Target, a PadR N-terminal domain-containing transcription regulator from Reinekea: MNRCDLIILGQLFSNDQHGYEIKSFVEERELNRWANISVSSIYHRLGWLADHGYIKNKAPSAGKPQRNEYRLTSKGKERLYEQVQQFISGFNDDPRTLGLSFLHVLPTDLAISQLKSHIELLEEDIRHLKRIIRRNKPTATLSPLSPLLNNMSLDHLKVELKYMKAVLDVLSDPDSAAQLTSFFSINE

Starting design, a 66-residue minibinder: DYSEDEIRDVLEFLLSNSRSSRFAFIYFEIFLYLSSGRIDELSSDQRELFRDYVEFAVYLARRLRR

Folding the sequences together gives this model.
Amino acid sequence: MNRCDLIILGQLFSNDQHGYEIKSFVEERELNRWANISVSSIYHRLGWLADHGYIKNKAPSAGKPQRNEYRLTSKGKERLYEQVQQFISGFNDDPRTLGLSFLHVLPTDLAISQLKSHIELLEEDIRHLKRIIRRNKPTATLSPLSPLLNNMSLDHLKVELKYMKAVLDVLSDPDSAAQLTSFFSINE
Amino acid sequence: DYSEDEIRDVLEFLLSNSRSSRFAFIYFEIFLYLSSGRIDELSSDQRELFRDYVEFAVYLARRLRR
């Protein structure tokens, strides 16, 4: 399922439950500034969700131009409920470990370069997220879950960094790198 | 500081082009306050955190474009 759909349905659920009207995601202001933007995923997902009965336009105001204001249907509520459960408890492979399982396919120098570049990006991400976390105050949270989700994301990045460095060490050691090549040739 | 339109553009780019859900909760929280019009209701501390979230989203968008 597309994560844009989950965000759209969840936003409409919150607004519908509290009587707030959602601003249209498809309000097209200053389209010329968007000339180099691919067609918006949110814009296309709103259309798709409406065509499939998960959302619908609110009844037009009498005598007003059409507006793209949406509400969640009963079918959309059921879909949202199922999707939330699937995202929390569903099986989600991490494609990074799959990629690492095929690391031997790359020339060793390229593999090392790719790992070093990824390590640098992880370290940059960690620095940015740590600034957010250091500014979290109990009275300043945007959601009661935000501090937990921030810390969970940071811990995931730290674990990934730890093992990317360990894999880099394996590739950078000639004996370990030779053992990796031999392993994939062992049945010959 | 970023205007609401600039922030919306960044989020649409990230949602259209990112394959990862790792930071999607940040995008959702930004969208929540933008779409509900509740940015004006934020306390000074909450506004500072919201600004940090927007800056992180901008950073991710720039990184993704590299």
């Amino acid at each position: 399922m597309n994560r844009c759909d989950l965000i759209i349905l969840g936003q409409l659920f919150s607004n519908d439950q509290h009587g707030y009207e959602i601003k249209s995601f498809v309000e097209e202001r200053e389209l010329n500034r968007w000339a180099n933007i691919s067609v918006s995923s949110i814009y296309h997902r709103l259309g798709w969700l409406a065509d499939h009965g998960y959302i619908k336009n609110k009844a037009p105001s009498a005598g007003k131009p059409q507006r793209n204001e949406y509400r969640l249907t009963s079918k959309g509520k059921e879909r949202l409920y199922e999707q939330v459960q699937q995202f929390i408890s569903g099986f989600n492979d991490d494609p990074r470990t799959l990629g690492l399982s095929f690391l031997h396919v790359l020339p060793t120098d390229l593999a090392i370069s790719q790992l070093k570049s990824h390590i640098e990006l992880l370290e940059e991400d960690i620095r940015h997220l740590k600034r957010i976390i250091r500014r979290n105050k109990p009275t300043a949270t945007l959601s009661p879950l935000s501090p937990l989700l921030n810390n969970m994301s940071l811990d995931h990045l730290k674990v990934e960094l730890k093992y990317m460095k360990a894999v880099l060490d394996v590739l950078s050691d000639p004996d370990s790198a030779a053992q990796l090549t031999s392993f994939f040739s062992i049945n010959e | 500081d970023y205007s609401e339109d600039e922030i919306r553009d960044v989020l649409e780019f990230l949602l259209s082009n990112s394959r990862s859900s790792r930071f999607a909760f940040i995008y959702f929280e930004i969208f929540l306050y933008l779409s509900s019009g509740r940015i004006d209701e934020l306390s000074s501390d909450q506004r500072e955190l919201f600004r940090d979230y927007v800056e992180f989203a901008v950073y991710l968008a720039r990184r993704l474009r590299r």

The site was largely helical and had two main regions. The binder's first helix and part of its second met target I7, Q11, F25, W34 and I42, while its second and third helices lay along the target stretch from L121 to L157. All structures and binding outcomes here were computed, and none was measured.

## Candidate 1: L15I

With L15I, predicted binding improved over the starting design. Both side chains packed against target I7 and I42, so the contacts did not explain the gain, though isoleucine's branching may have fitted this hydrophobic patch more closely. The replacement was kept.

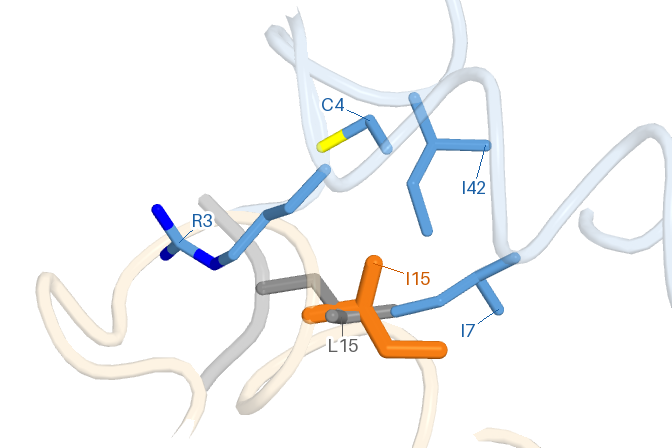
L15I beside target R3, C4, I7 and I42, with the old side chain gray, the new one orange and target residues blue. Here and below, any dashes link polar atoms that lie close in one sampled model; the discussion ignores those that don't recur across predictions.

## Candidate 2: F28V

The binding outlook for F28V was likely positive. The phenylalanine had rested on target G10 and Q11, whereas valine made no consistent contact in this model. The ring may have crowded a spot better suited to a small side chain. F28V joined the running best.

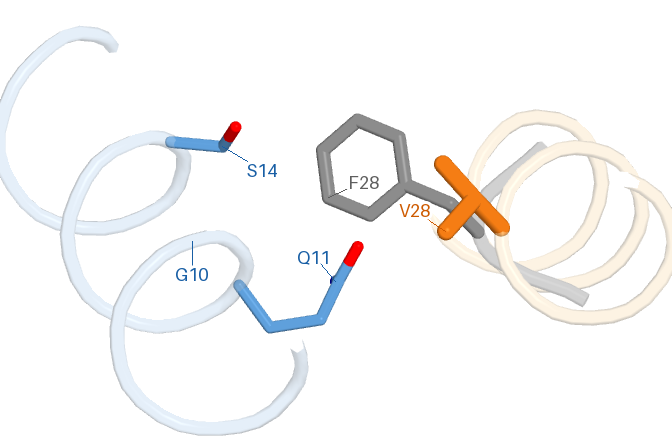
F28V near target G10, Q11 and S14.

## Candidate 3: F56R

Carrying F56R, the design was probably a far weaker binder than the running best. The ring had lain across target D125, H128 and I132; with arginine, the complex could not be modelled reliably. Despite the nearby aspartate, this surface seemed to need nonpolar packing more than a positive charge. F56 stayed.

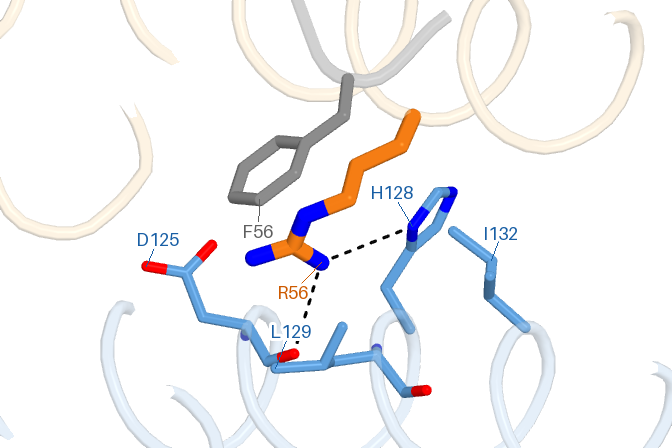
F56R with target D125, H128, L129 and I132.

## Candidate 4: F25P

F25P weakened predicted binding relative to the running best. Binder F25 had touched target L149, N150 and S153, and proline reached only L149. Shorter reach, perhaps with disruption of the second helix, was the likely cost. The replacement was dropped.

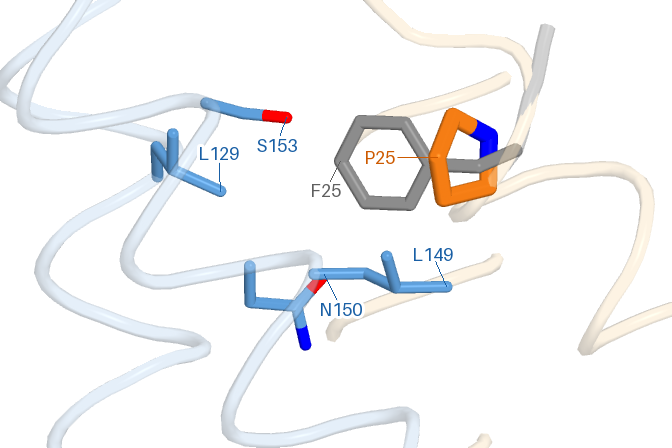
F25P facing target L129, L149, N150 and S153.

## Candidate 5: F31E

For F31E, the outlook was likely neutral. Glutamate packed against target Q11 as phenylalanine had, suggesting that this contact with a polar residue did not require a ring. The running best was unchanged.

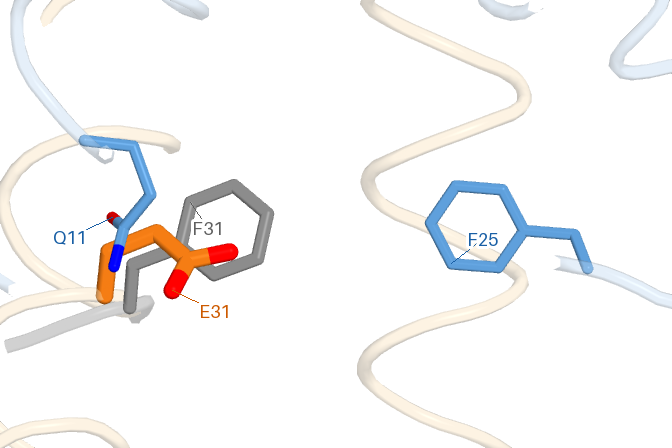
F31E beside target Q11 and F25.

## Candidate 6: R22Y/Q46Y

With R22Y/Q46Y, the design probably bound far more weakly than the running best. Binder R22 had packed on target L157 and formed a salt bridge with E160, though it sat near the like-charged R96. Binder Q46 had touched target A140. No dependable binding mode emerged, and although tyrosine could not have kept the salt bridge, neither replacement could be blamed alone. Both were discarded.

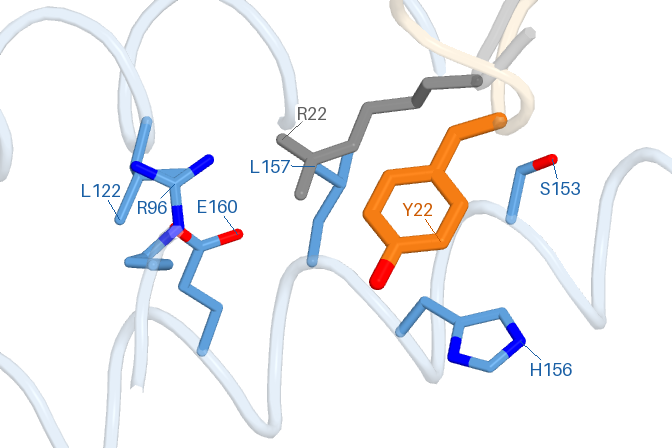
R22Y among target R96, L157, E160 and their neighbors.

## Candidate 7: F25A/F56W

Predicted binding deteriorated sharply with F25A/F56W, and the binder's placement became uncertain. Alanine removed the ring facing target L149, N150 and S153, while tryptophan enlarged the one against target H128 and I132. Lost packing, crowding or both could have been responsible. Neither was kept.

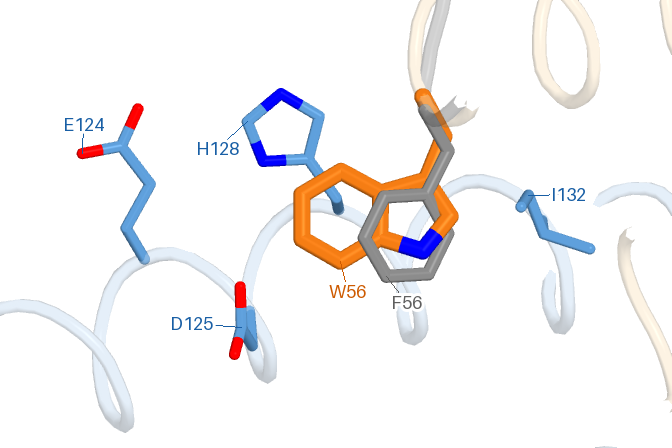
F56W with target E124, D125, H128 and I132.

## Candidate 8: F13T/R19D/Q46Y

The outlook for F13T/R19D/Q46Y was likely strongly negative. Binder position 13 had no stable contact before or after, and R19D gave up a marginal one with target R3. Y46 reached beyond target A140 to T141 and L142, but the binder shifted, and its I15 lost target I42. Extra local contacts evidently did not ensure a better overall fit. The set was dropped.

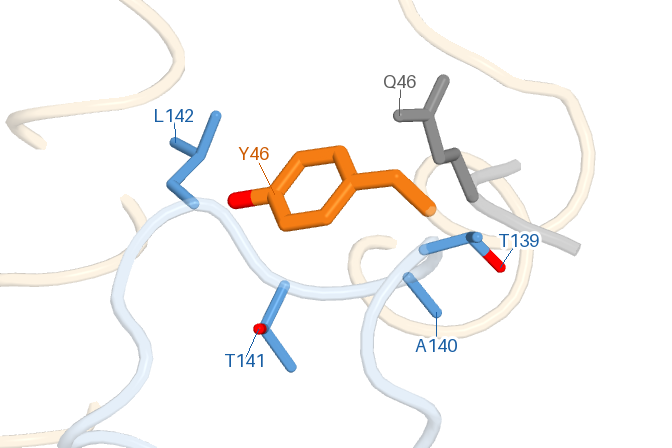
Q46Y against target T139, A140, T141 and L142.

## Candidate 9: F25H/L49Y

Carrying F25H/L49Y, the design was probably a stronger binder than the running best. Histidine kept the packing on target L149 and hydrogen-bonded to N150. Tyrosine retained leucine's contacts with target I132, R135, A140 and T141 and added hydrogen bonds to N136 and N150. Polar rings plausibly suited a surface mixing hydrophobic side chains with asparagines, though the separate contributions were unknown. Both were carried forward.

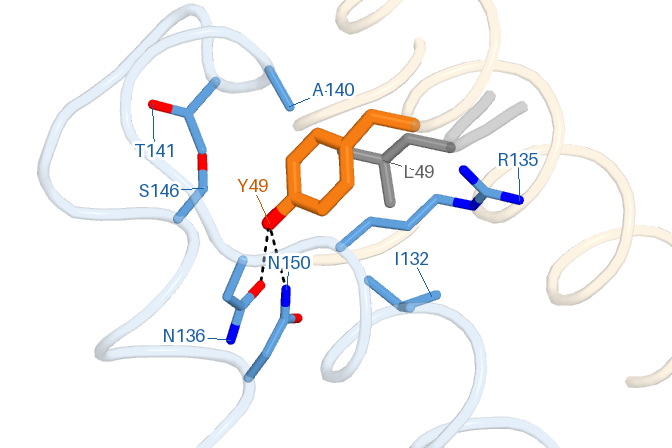
L49Y with target I132, R135, N136, A140, T141, S146 and N150.

## Candidate 10: F31L/F50W/D52A

F31L/F50W/D52A improved predicted binding over the running best. Leucine preserved the contacts with target Q11 and F25, and tryptophan grazed target L142, where phenylalanine had made no lasting contact. Alanine stayed against target I132 but gave up the salt bridge to R135. Elsewhere, binder Y49 gained target L142. Better nonpolar packing may have outweighed the lost charge pair, but no replacement was isolated. All three were kept.

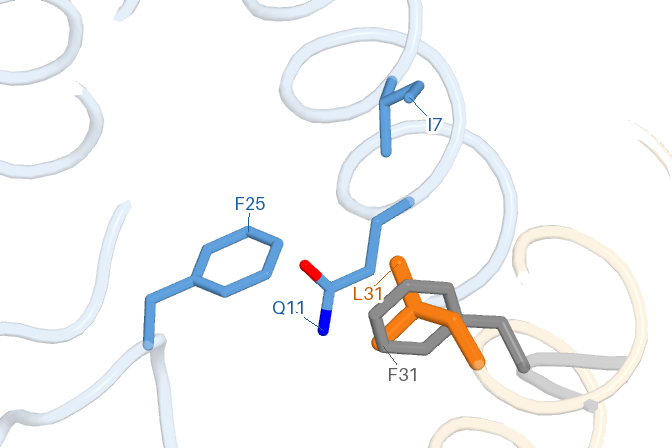
F31L near target I7, Q11 and F25.

## Candidate 11: S21V/R38Y

For S21V/R38Y, the outlook was likely negative. Both binder positions lay in loops. Valine packed on target R3, which serine had only brushed, and tyrosine lost arginine's faint contact with target H18. Binder Y49 also lost target L142, but these small changes gave no clear cause. The pair was set aside.

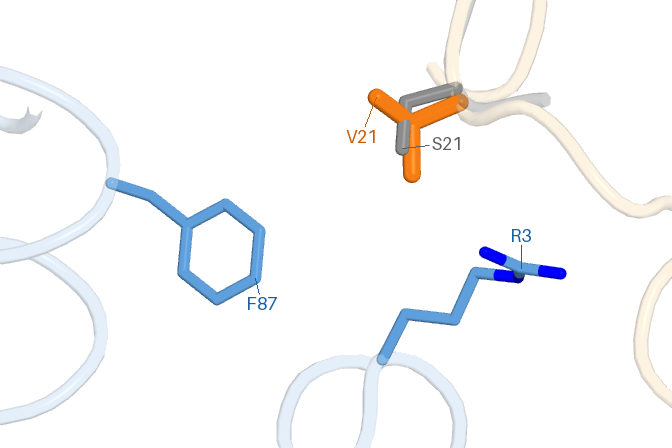
S21V near target R3 and F87.

## Candidate 12: V10A/Y59H

With V10A/Y59H, the design was probably a weaker binder than the running best. Alanine lost valine's packing on target W34. Histidine kept target E124, H128 and one hydrogen bond to D125, but lost the packing and backbone hydrogen bond there. The binder shifted and its F13 also left target W34, suggesting a loosened hold on that tryptophan. Neither replacement was kept.

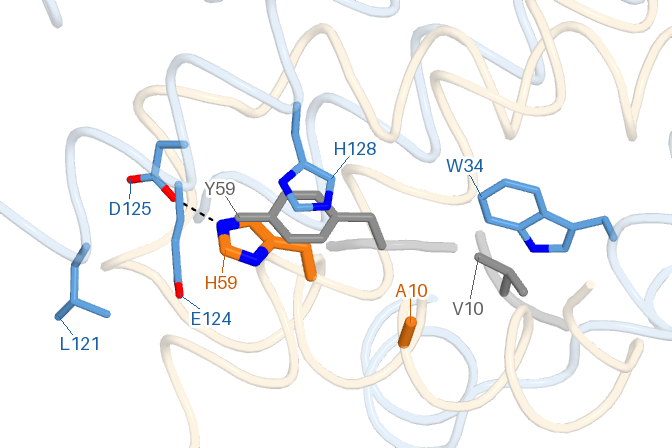
V10A/Y59H with target W34, L121, E124, D125 and H128.

## Candidate 13: V10L

Predicted binding held steady with V10L. Leucine packed on target W34 as valine had, while binder R62 lost its contact with that ring. Either aliphatic side chain appeared adequate, and V10 stayed.

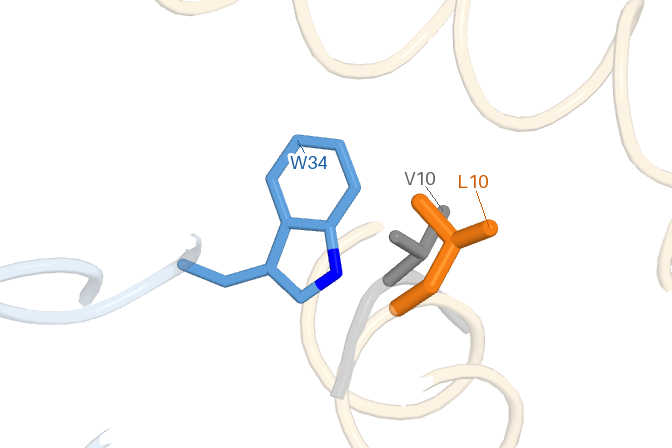
V10L beside target W34.

## Candidate 14: Y53L/Y59H

The outlook for Y53L/Y59H was likely neutral. Leucine kept target I132 but lost the hydrogen bond to N150, and histidine again retained target E124, H128 and one bond to D125. Tolerance of Y59H here pointed toward V10A as the liability in candidate 12, although Y53L could have compensated. The running best stood.

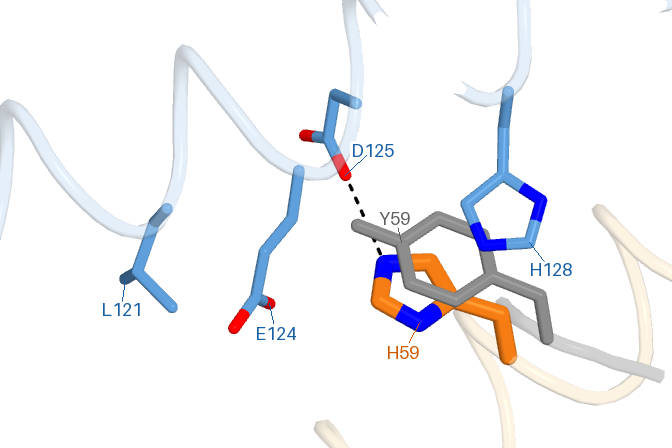
Y59H with target L121, E124, D125 and H128.

## Candidate 15: V10A/Y59H/R62E

Carrying V10A/Y59H/R62E, the design probably bound far more weakly than the running best. Binder positions 10, 13 and 62 all lost target W34, and H59 no longer hydrogen-bonded to target D125. Only R62E distinguished this from candidate 12, so it apparently deepened the loss, perhaps by further uncovering the tryptophan. The set was discarded.

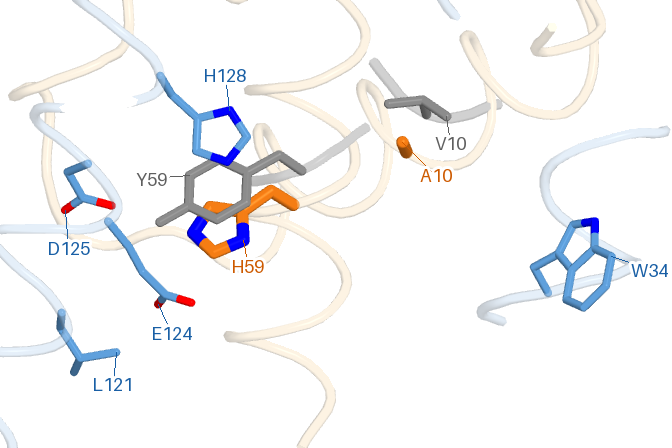
V10A/Y59H near target W34, L121, E124, D125 and H128.

## Candidate 16: D9S/S21D/Y53L

D9S/S21D/Y53L left predicted binding about level with the running best. Serine gave up a salt bridge to target R29 and contacts with N32, touching target L31 instead. The new aspartate formed a salt bridge with target R3, and leucine again kept target I132 without the N150 bond. Gains and losses may have cancelled. Nothing was carried forward.

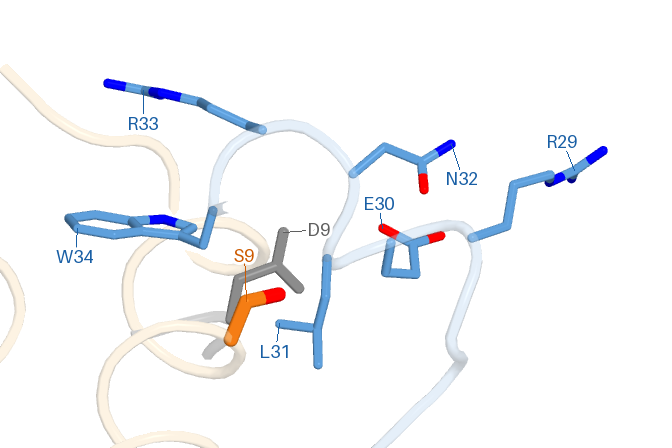
D9S beside the target stretch from R29 to W34.

## Candidate 17: R8N

The outlook for R8N was likely strongly negative. Arginine had only skimmed target Q11, K23 and R29, and asparagine made no persistent contact, too small a change to explain the result. However, binder D9, E12 and F13 lost their packing on target N32, F25 and W34, respectively, suggesting that R8 helped seat the first helix. R8 stayed.

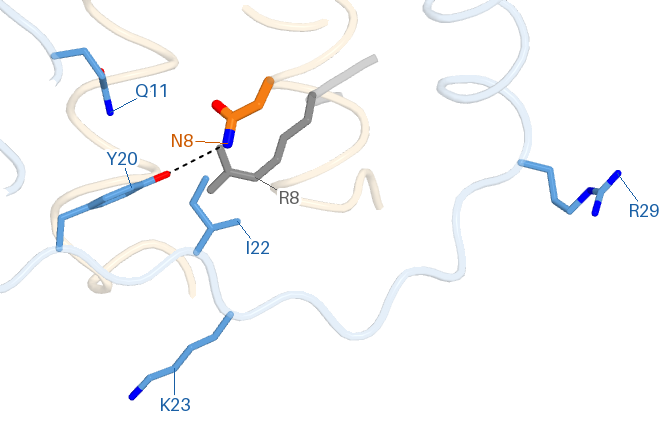
R8N near target Q11, Y20, I22, K23 and R29.

## The final design

Candidate 10 was the best overall, with a confidently modelled interface and far better predicted binding than the start. It carried L15I/F25H/F28V/F31L/L49Y/F50W/D52A.

Final sequence: DYSEDEIRDVLEFLISNSRSSRFAHIYVEILLYLSSGRIDELSSDQREYWRAYVEFAVYLARRLRR

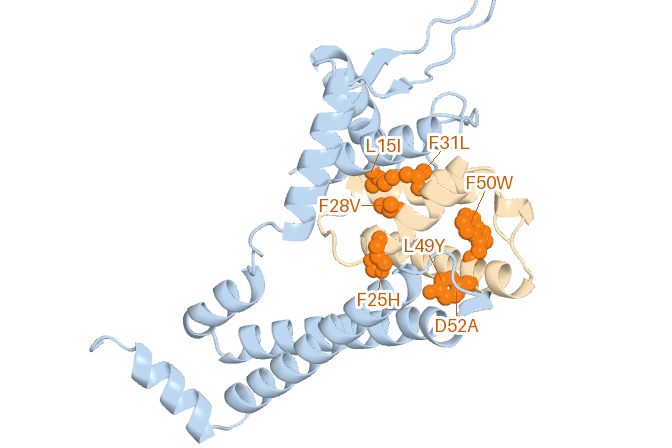
The final complex, with the target pale blue, the binder pale orange and the replaced side chains as orange spheres.

## What the target wants

In the first region, the predictions favored isoleucine at binder position 15 against target I7 and I42, a small valine at 28, and valine or leucine at 10 against target W34. They also favored retaining binder R8 and R62. Position 31 was permissive, accepting glutamate alone and leucine in combination.

In the second region, they favored phenylalanine at binder position 56 against target H128 and I132. The polar rings H25 and Y49, tested together, combined packing with hydrogen bonds to the target's asparagines. Binder R22 and R63 supplied modelled salt bridges to target E160 and D125, while the tyrosines at 53 and 59 appeared replaceable.

The predictions argued against arginine at binder position 56, proline at 25, asparagine at 8 and stripping side chains away from target W34. Q46Y and F25A/F56W also warranted caution, although those replacements were never tested singly.